# Nanobody substitutions against a Spongiibacter DUF2288 protein

The target was a DUF2288 domain-containing protein from Spongiibacter: MTDPQESDELLTKLNRETAKIPWEELQRFYAQGAVLEVSPKLDLVAVAAGMANDDTQTISPLLTSGQLGRVDTESAQKWTQEQASLWAVVVAPWVLVQTHRDLD

The starting nanobody, numbered sequentially along its chain, was: QLQLVETGGGLVKPGGSLRLSCVVSGFTFGLAIMAWVRQAPGKELEWVSDINALDGSTYYADSVKGRFTISTDNAKNTLYLQMSSLKPEDTAVYYCARISDFDTREIDYWGQGTQVTVSS

All structures and binding effects here were computed, not measured, and could be mistaken.

## Trial 1: L31Q + D55N + Y109W

Incorporating L31Q + D55N + Y109W was predicted to reduce affinity sharply, so the starting design remained the incumbent, the best so far. Binder L31, in CDR1, had nestled against target L36, M51, L63 and W94, whereas binder D55 and Y109 only grazed the target. The variant could not be placed reliably. A polar glutamine may have suited that hydrophobic patch poorly, but its effect was not isolated.

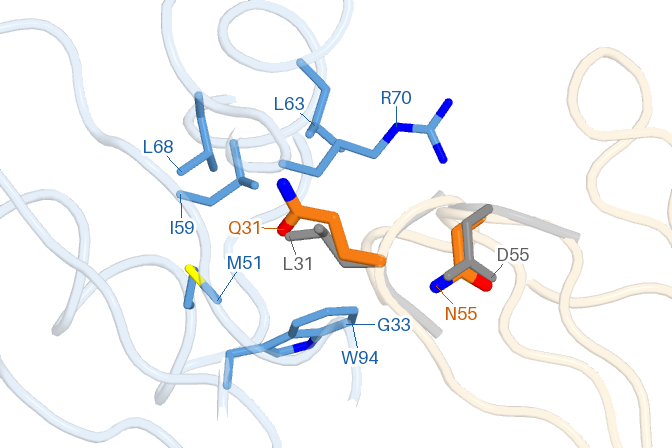
L31Q + D55N overlaid on the earlier pose, with old side chains gray, new ones orange and target residues, including M51, R70 and W94, blue. These views use one predicted model apiece and draw its polar contacts as dashes; a bond that most other predictions lack is treated as absent in the text.

## Trial 2: L31F

The binder bearing L31F was predicted to engage the target far less tightly than the incumbent, and was set aside. Phenylalanine kept the hydrophobic character of the leucine it replaced, yet no dependable binding geometry emerged. The larger, stiffer ring may have been hard to accommodate in this particular sequence.

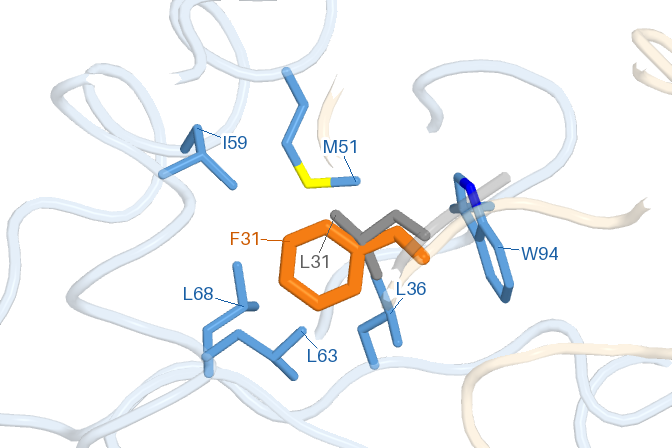
L31F beside target L36, M51, L63 and W94.

## Trial 3: A32N + S100L + F102Y

Once A32N + S100L + F102Y was in the sequence, computed affinity was much lower, and the incumbent stayed. Binder A32 had lacked a steady partner, S100 had brushed target A92 and P93, and binder F102 had rested against target A34, P93 and W94. The new complex was too uncertain to show which substitution mattered.

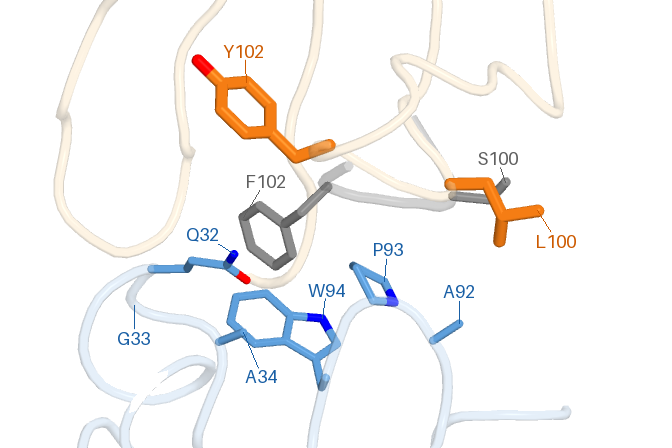
S100L + F102Y near target A34, A92, P93 and W94.

## Trial 4: D101I

The predicted effect of D101I on target engagement was a large reduction, and it was dropped. This CDR3 aspartate had only skimmed target P93, and the variant had no reliable placement. Such slight contact did not explain the loss, though a branched hydrophobic residue might have altered the loop's shape.

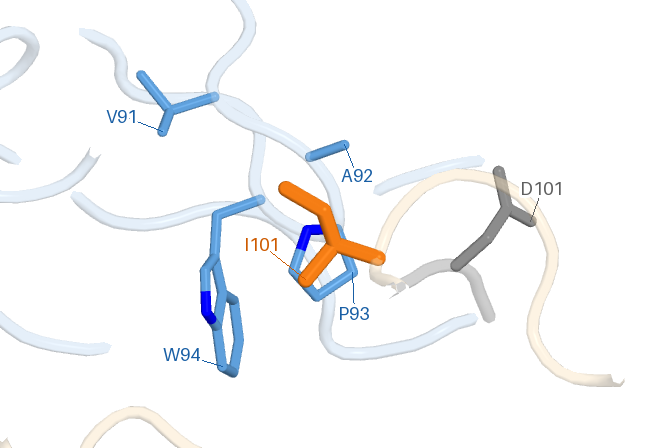
D101I overlaid on the earlier pose, near target V91, A92, P93 and W94.

## Trial 5: L54F + S100K + F102R

Next came L54F + S100K + F102R, which helped predicted binding and became the incumbent. In CDR2, binder L54 had packed only against target W94; phenylalanine also reached target L36, G69 and R70, with a backbone hydrogen bond to R70. In CDR3, binder K100 hydrogen-bonded to the backbone of target A92, while binder R102 gave up the old aromatic packing.

Elsewhere, binder I33 gained packing against target P93, binder Y109 gained a hydrogen bond to target D54, and binder D103 lost one to target Q32. No single substitution could be credited.

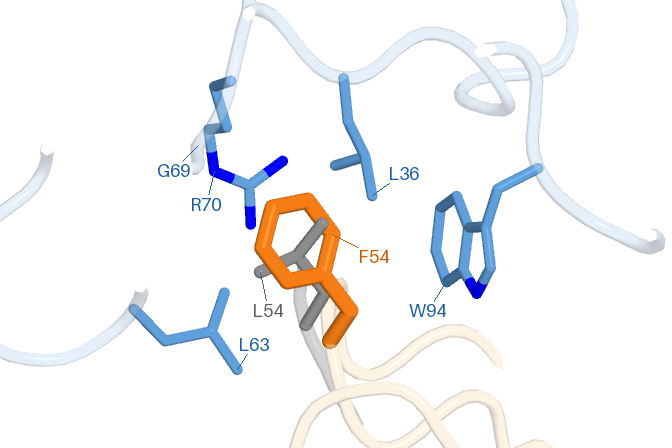
L54F among target L36, G69, R70 and W94.

## Trial 6: F54L

Incorporating F54L was predicted to boost affinity, so the incumbent now carried only S100K + F102R. The restored leucine kept its packing against target R70 and W94 but lacked the phenylalanine's other contacts. Binder T28 gained a hydrogen bond to target S60 and binder D55 settled against target R70, although binder L31 stopped packing against target W94. The ring at 54 had thus been unnecessary for the previous gain, and the smaller residue perhaps let the loops seat better.

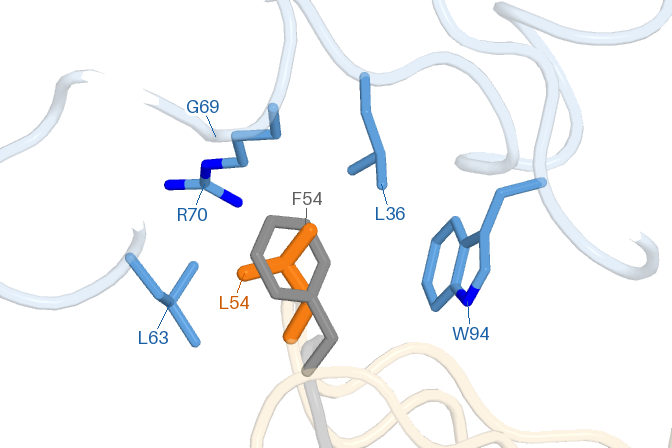
F54L among target L36, G69, R70 and W94.

## Trial 7: T28R

The binder bearing T28R engaged the target far less tightly in the prediction, and the incumbent held. Binder T28 had hydrogen-bonded to S60 on a target helix, whereas the arginine variant found no convincing pose. A long, charged side chain probably could not reproduce that short-range pairing.

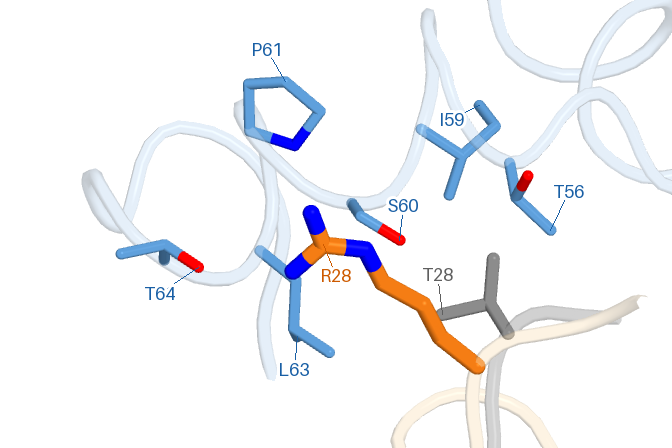
T28R overlaid on the earlier pose, near target T56, I59, S60 and L63.

## Trial 8: F29V

Once F29V was in the sequence, expected affinity was much lower, and the variant was discarded. Neither side chain touched the target steadily, but the pose shifted. Binder F27 left target D54, binder T28 switched its hydrogen bond from target S60 to T56, and binder L31 traded packing against target L36 for W94. F29 plausibly supported CDR1 from within, positioning its neighbors.

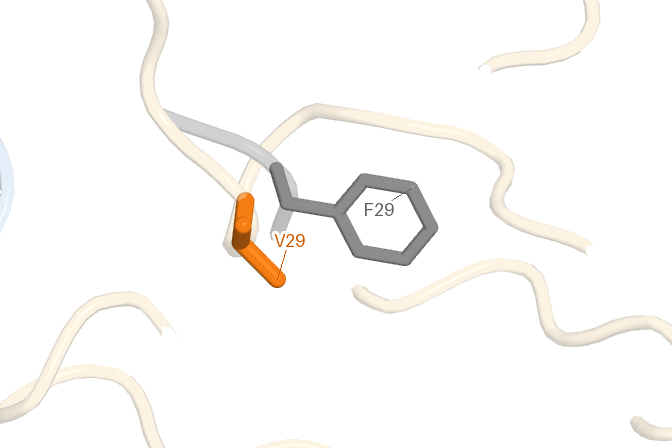
F29V, with no target residue near enough to be drawn.

## Trial 9: G26S

The modelled effect of G26S was greatly reduced engagement, so glycine stayed. Both residues merely grazed target D54 and T56, but the hydrogen bond from binder T28 to target S60 disappeared. Glycine allows backbone angles that other residues resist, and CDR1 may have depended on that freedom.

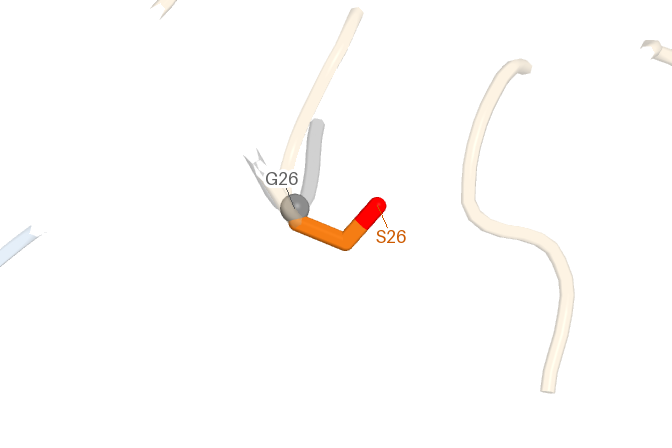
G26S, with no target residue within drawing distance.

## Trial 10: N52Q

Next came N52Q, which hurt predicted binding and was not kept. Like asparagine, glutamine at this CDR2 position hydrogen-bonded to the backbone of target G33 and lay against target W94. Binder L31 regained packing against target W94, but binder T28 lost its bond to target S60. The extra methylene may have preserved the local contacts by nudging the rest of the binder.

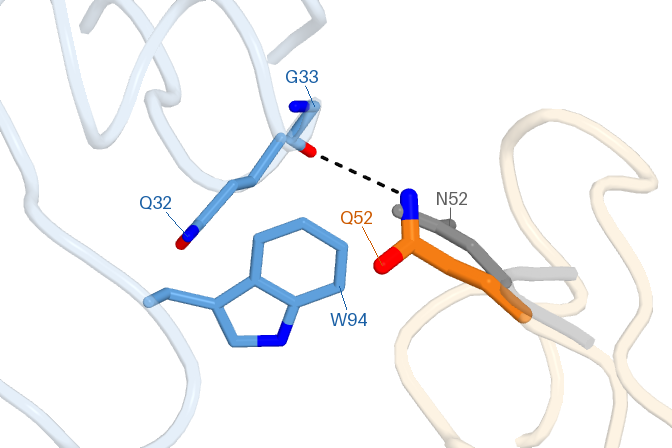
N52Q beside target Q32, G33 and W94.

## Trial 11: K100L

Incorporating K100L was predicted to reduce affinity greatly, so lysine was retained. In the incumbent, binder K100 only brushed target A92 and P93, and leucine actually packed more closely against A92. However, binder T28 lost its bond to target S60, and binder D55 its packing against target R70. Lysine's flexibility or charge may have mattered more than local hydrophobic contact.

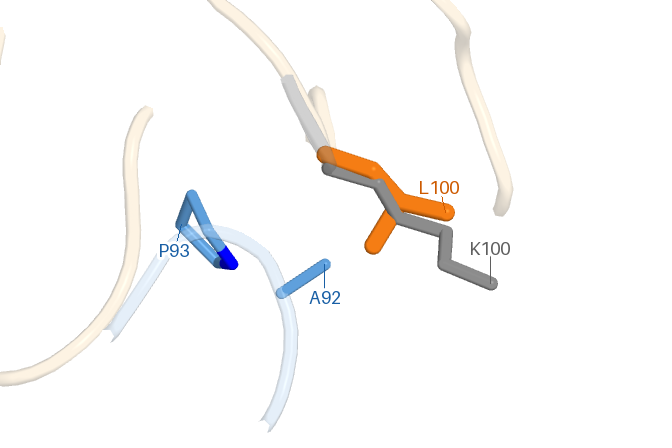
K100L beside target A92 and P93.

## Trial 12: D55L + D101S + R102F

The binder bearing D55L + D101S + R102F was predicted to engage far less tightly than the incumbent, and was rejected. Binder D55 had leaned on target R70, binder D101 had no steady partner, and binder R102 had skimmed target Q32. No trustworthy pose remained. Removing three charges, one beside an oppositely charged arginine, could have been costly, but their effects were inseparable.

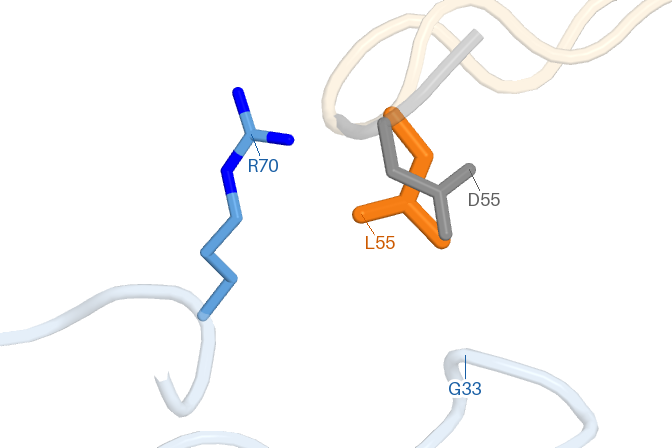
D55L near target G33 and R70.

## Trial 13: N52L

Once N52L was in the sequence, computed affinity was far lower, and the incumbent stood. Leucine is close to asparagine in size, but its side chain cannot hydrogen-bond to the backbone of target G33, and the variant's placement was uncertain. Together with N52Q, this suggested that both the amide and its short reach mattered.

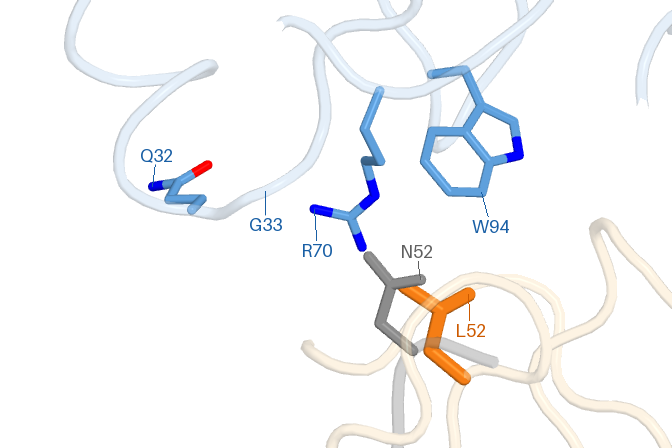
N52L near target Q32, G33, R70 and W94.

## Trial 14: L31F

The predicted effect of L31F on this incumbent was improved engagement, and it was carried forward. Binder L31 had packed against target L36 and L63. Phenylalanine added target M51, I59, L68, G69 and W94 and kept the backbone hydrogen bond to W94, although binder D55 eased away from target R70.

The ring appeared to fill the hydrophobic patch between helix and strand residues more completely. The same substitution had fared badly in trial 2, so its predicted benefit depended on the S100K + F102R background, for reasons the contacts left unclear.

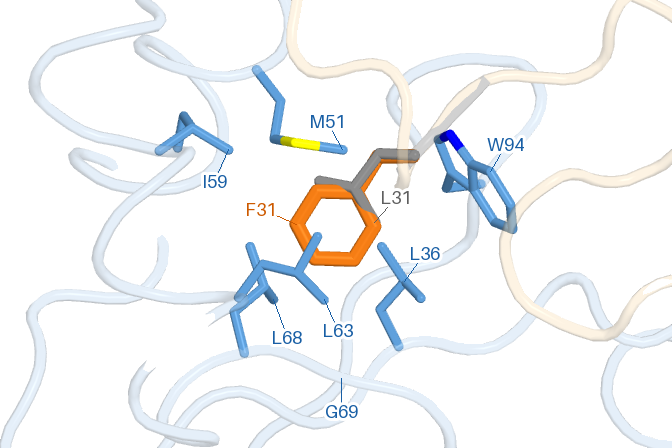
L31F among target L36, M51, I59, L63, L68, G69 and W94.

## Trial 15: F27Y + N52G + Y109P

Next came F27Y + N52G + Y109P, which badly hurt predicted binding and left the incumbent in place. Binder F27 had packed against target D54, which binder Y109 barely reached. The variant could not be positioned with confidence. Glycine removed the amide that bonded to target G33, and proline may have distorted CDR3, but no substitution was tested alone.

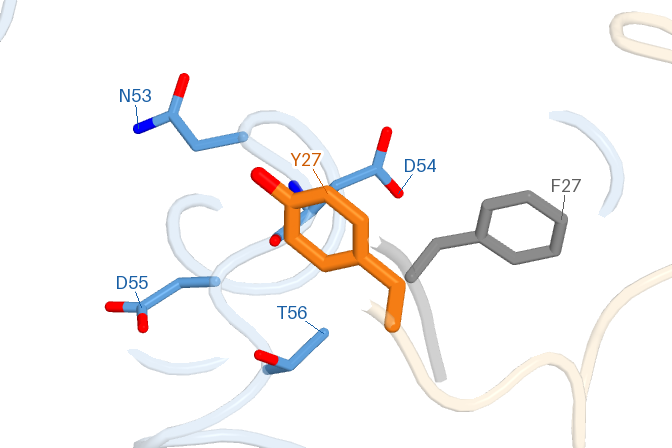
F27Y overlaid on the earlier pose, near the target's N53, D54, D55 and T56.

## Trial 16: F31L + D55T + I99V

Incorporating F31L + D55T + I99V was predicted to reduce affinity steeply, and none was kept. Binder F31 had made broad hydrophobic contact, while binder D55 grazed target G33 and R70, and binder I99 grazed target P93. Losing the ring was a plausible contributor, though without a reliable pose the other two remained suspects.

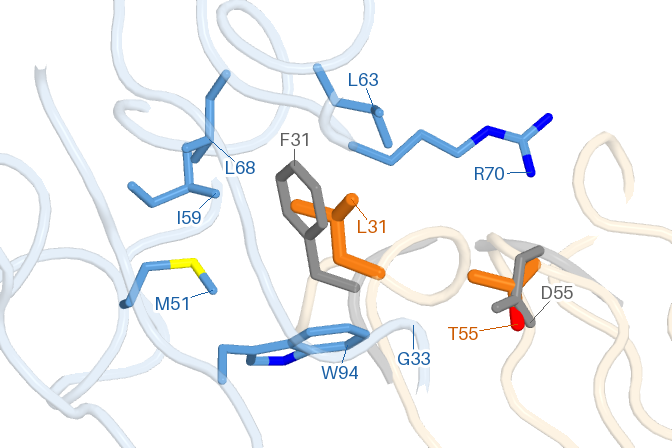
F31L + D55T overlaid on the earlier pose, near target G33, M51, L63, R70 and W94.

## Trial 17: F31M + K100F + R102K

The binder bearing F31M + K100F + R102K was modelled as engaging far less tightly, and the incumbent held. Methionine kept the backbone bond to target W94 but packed against only target M51, L63 and W94. Binder F100 lay against target A92, as lysine had, and binder K102 found no steady partner.

Binder D103 regained its bond to target Q32, but binder T28 and N52 lost theirs to target S60 and G33, respectively. Thinner packing and those lost bonds probably contributed together.

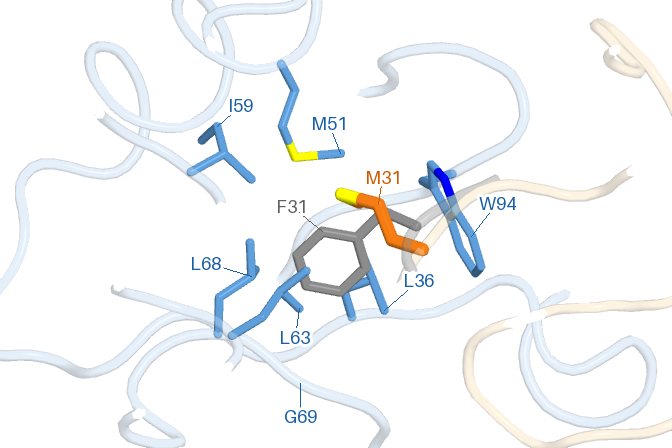
F31M among target L36, M51, I59, L63 and W94.

## Trial 18: I99F

Once I99F was in the sequence, predicted affinity was much lower, so isoleucine stayed. Binder I99 had lightly touched target P93, and phenylalanine made no lasting contact. That small difference did not explain the result; the bulkier ring may have disturbed the packing of CDR3 itself.

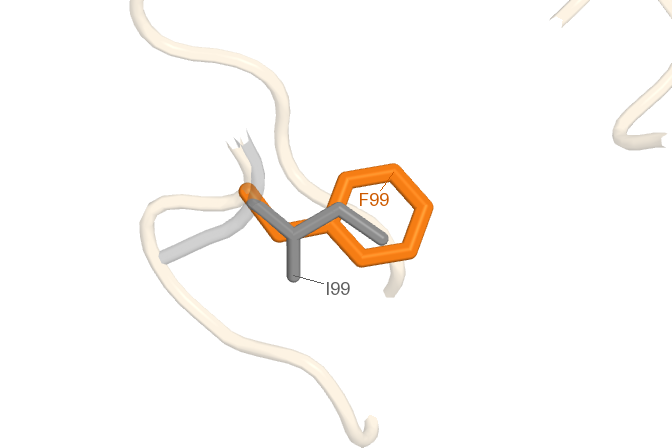
I99F with the old binder overlaid on the new pose and no target residue near enough to be drawn.

## Trial 19: F31L + D55G + I99V

The computed effect of F31L + D55G + I99V was greatly reduced engagement, leaving the incumbent unchanged. As in trial 16, the well-packed ring and two lightly touching residues were replaced, and no dependable pose resulted. Glycine instead of threonine at binder position 55 did not rescue the combination.

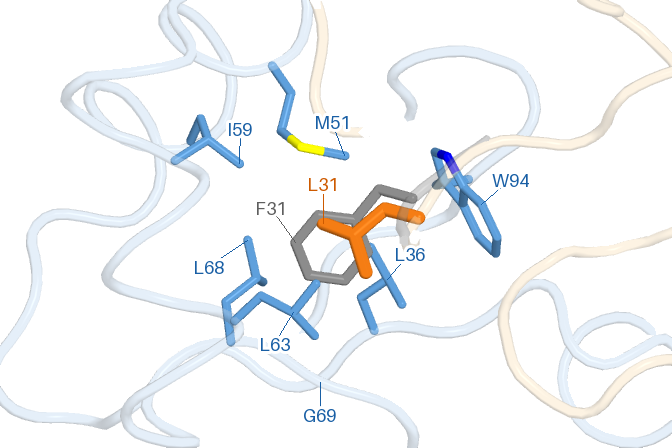
F31L overlaid on the earlier pose, among target L36, M51, L63, L68 and W94.

## The overall best design

The best design came from trial 14 and carried L31F + S100K + F102R. Its predicted binding was far better than the starting design's, and its interface was modelled with confidence.

Its sequence was: QLQLVETGGGLVKPGGSLRLSCVVSGFTFGFAIMAWVRQAPGKELEWVSDINALDGSTYYADSVKGRFTISTDNAKNTLYLQMSSLKPEDTAVYYCARIKDRDTREIDYWGQGTQVTVSS

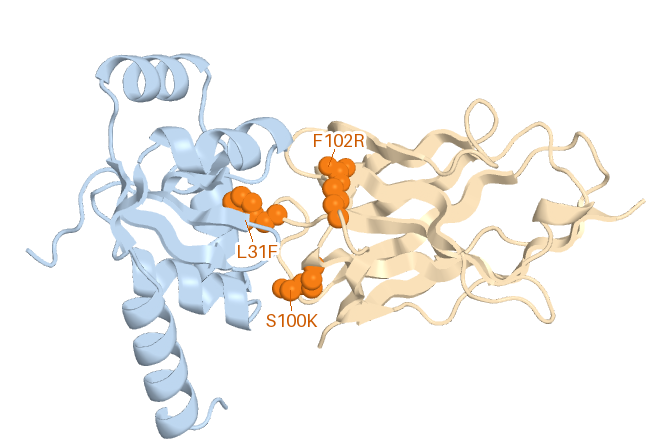
The whole final complex, with the target pale blue, the binder pale orange and side chains that differ from the start as orange spheres.

## What this target wants from a binder

The predictions favored a binder gathered around target W94 and the neighboring hydrophobic patch. Phenylalanine at binder position 31 covered that patch best, but only in the background carrying K100 and R102. Hydrophobic binder residues I33 and L54 also packed against target W94, with leucine preferred to phenylalanine at 54 despite its fewer contacts.

Around that core, the favored design used short polar side chains: binder T28 bonded to target S60, and binder N52 to the backbone of target G33. Target D54 received a salt bridge from binder R98, which was never varied, and packing from binder F27. Beside target A92, lysine was preferred to leucine at binder position 100.

The predictions disfavored arginine at binder position 28 and a longer or nonpolar side chain at 52. They also favored leaving binder G26, F29, I99 and D101 alone. These residues touched the target little or not at all, yet a single substitution at each caused a large predicted loss, perhaps because they shaped the binding loops.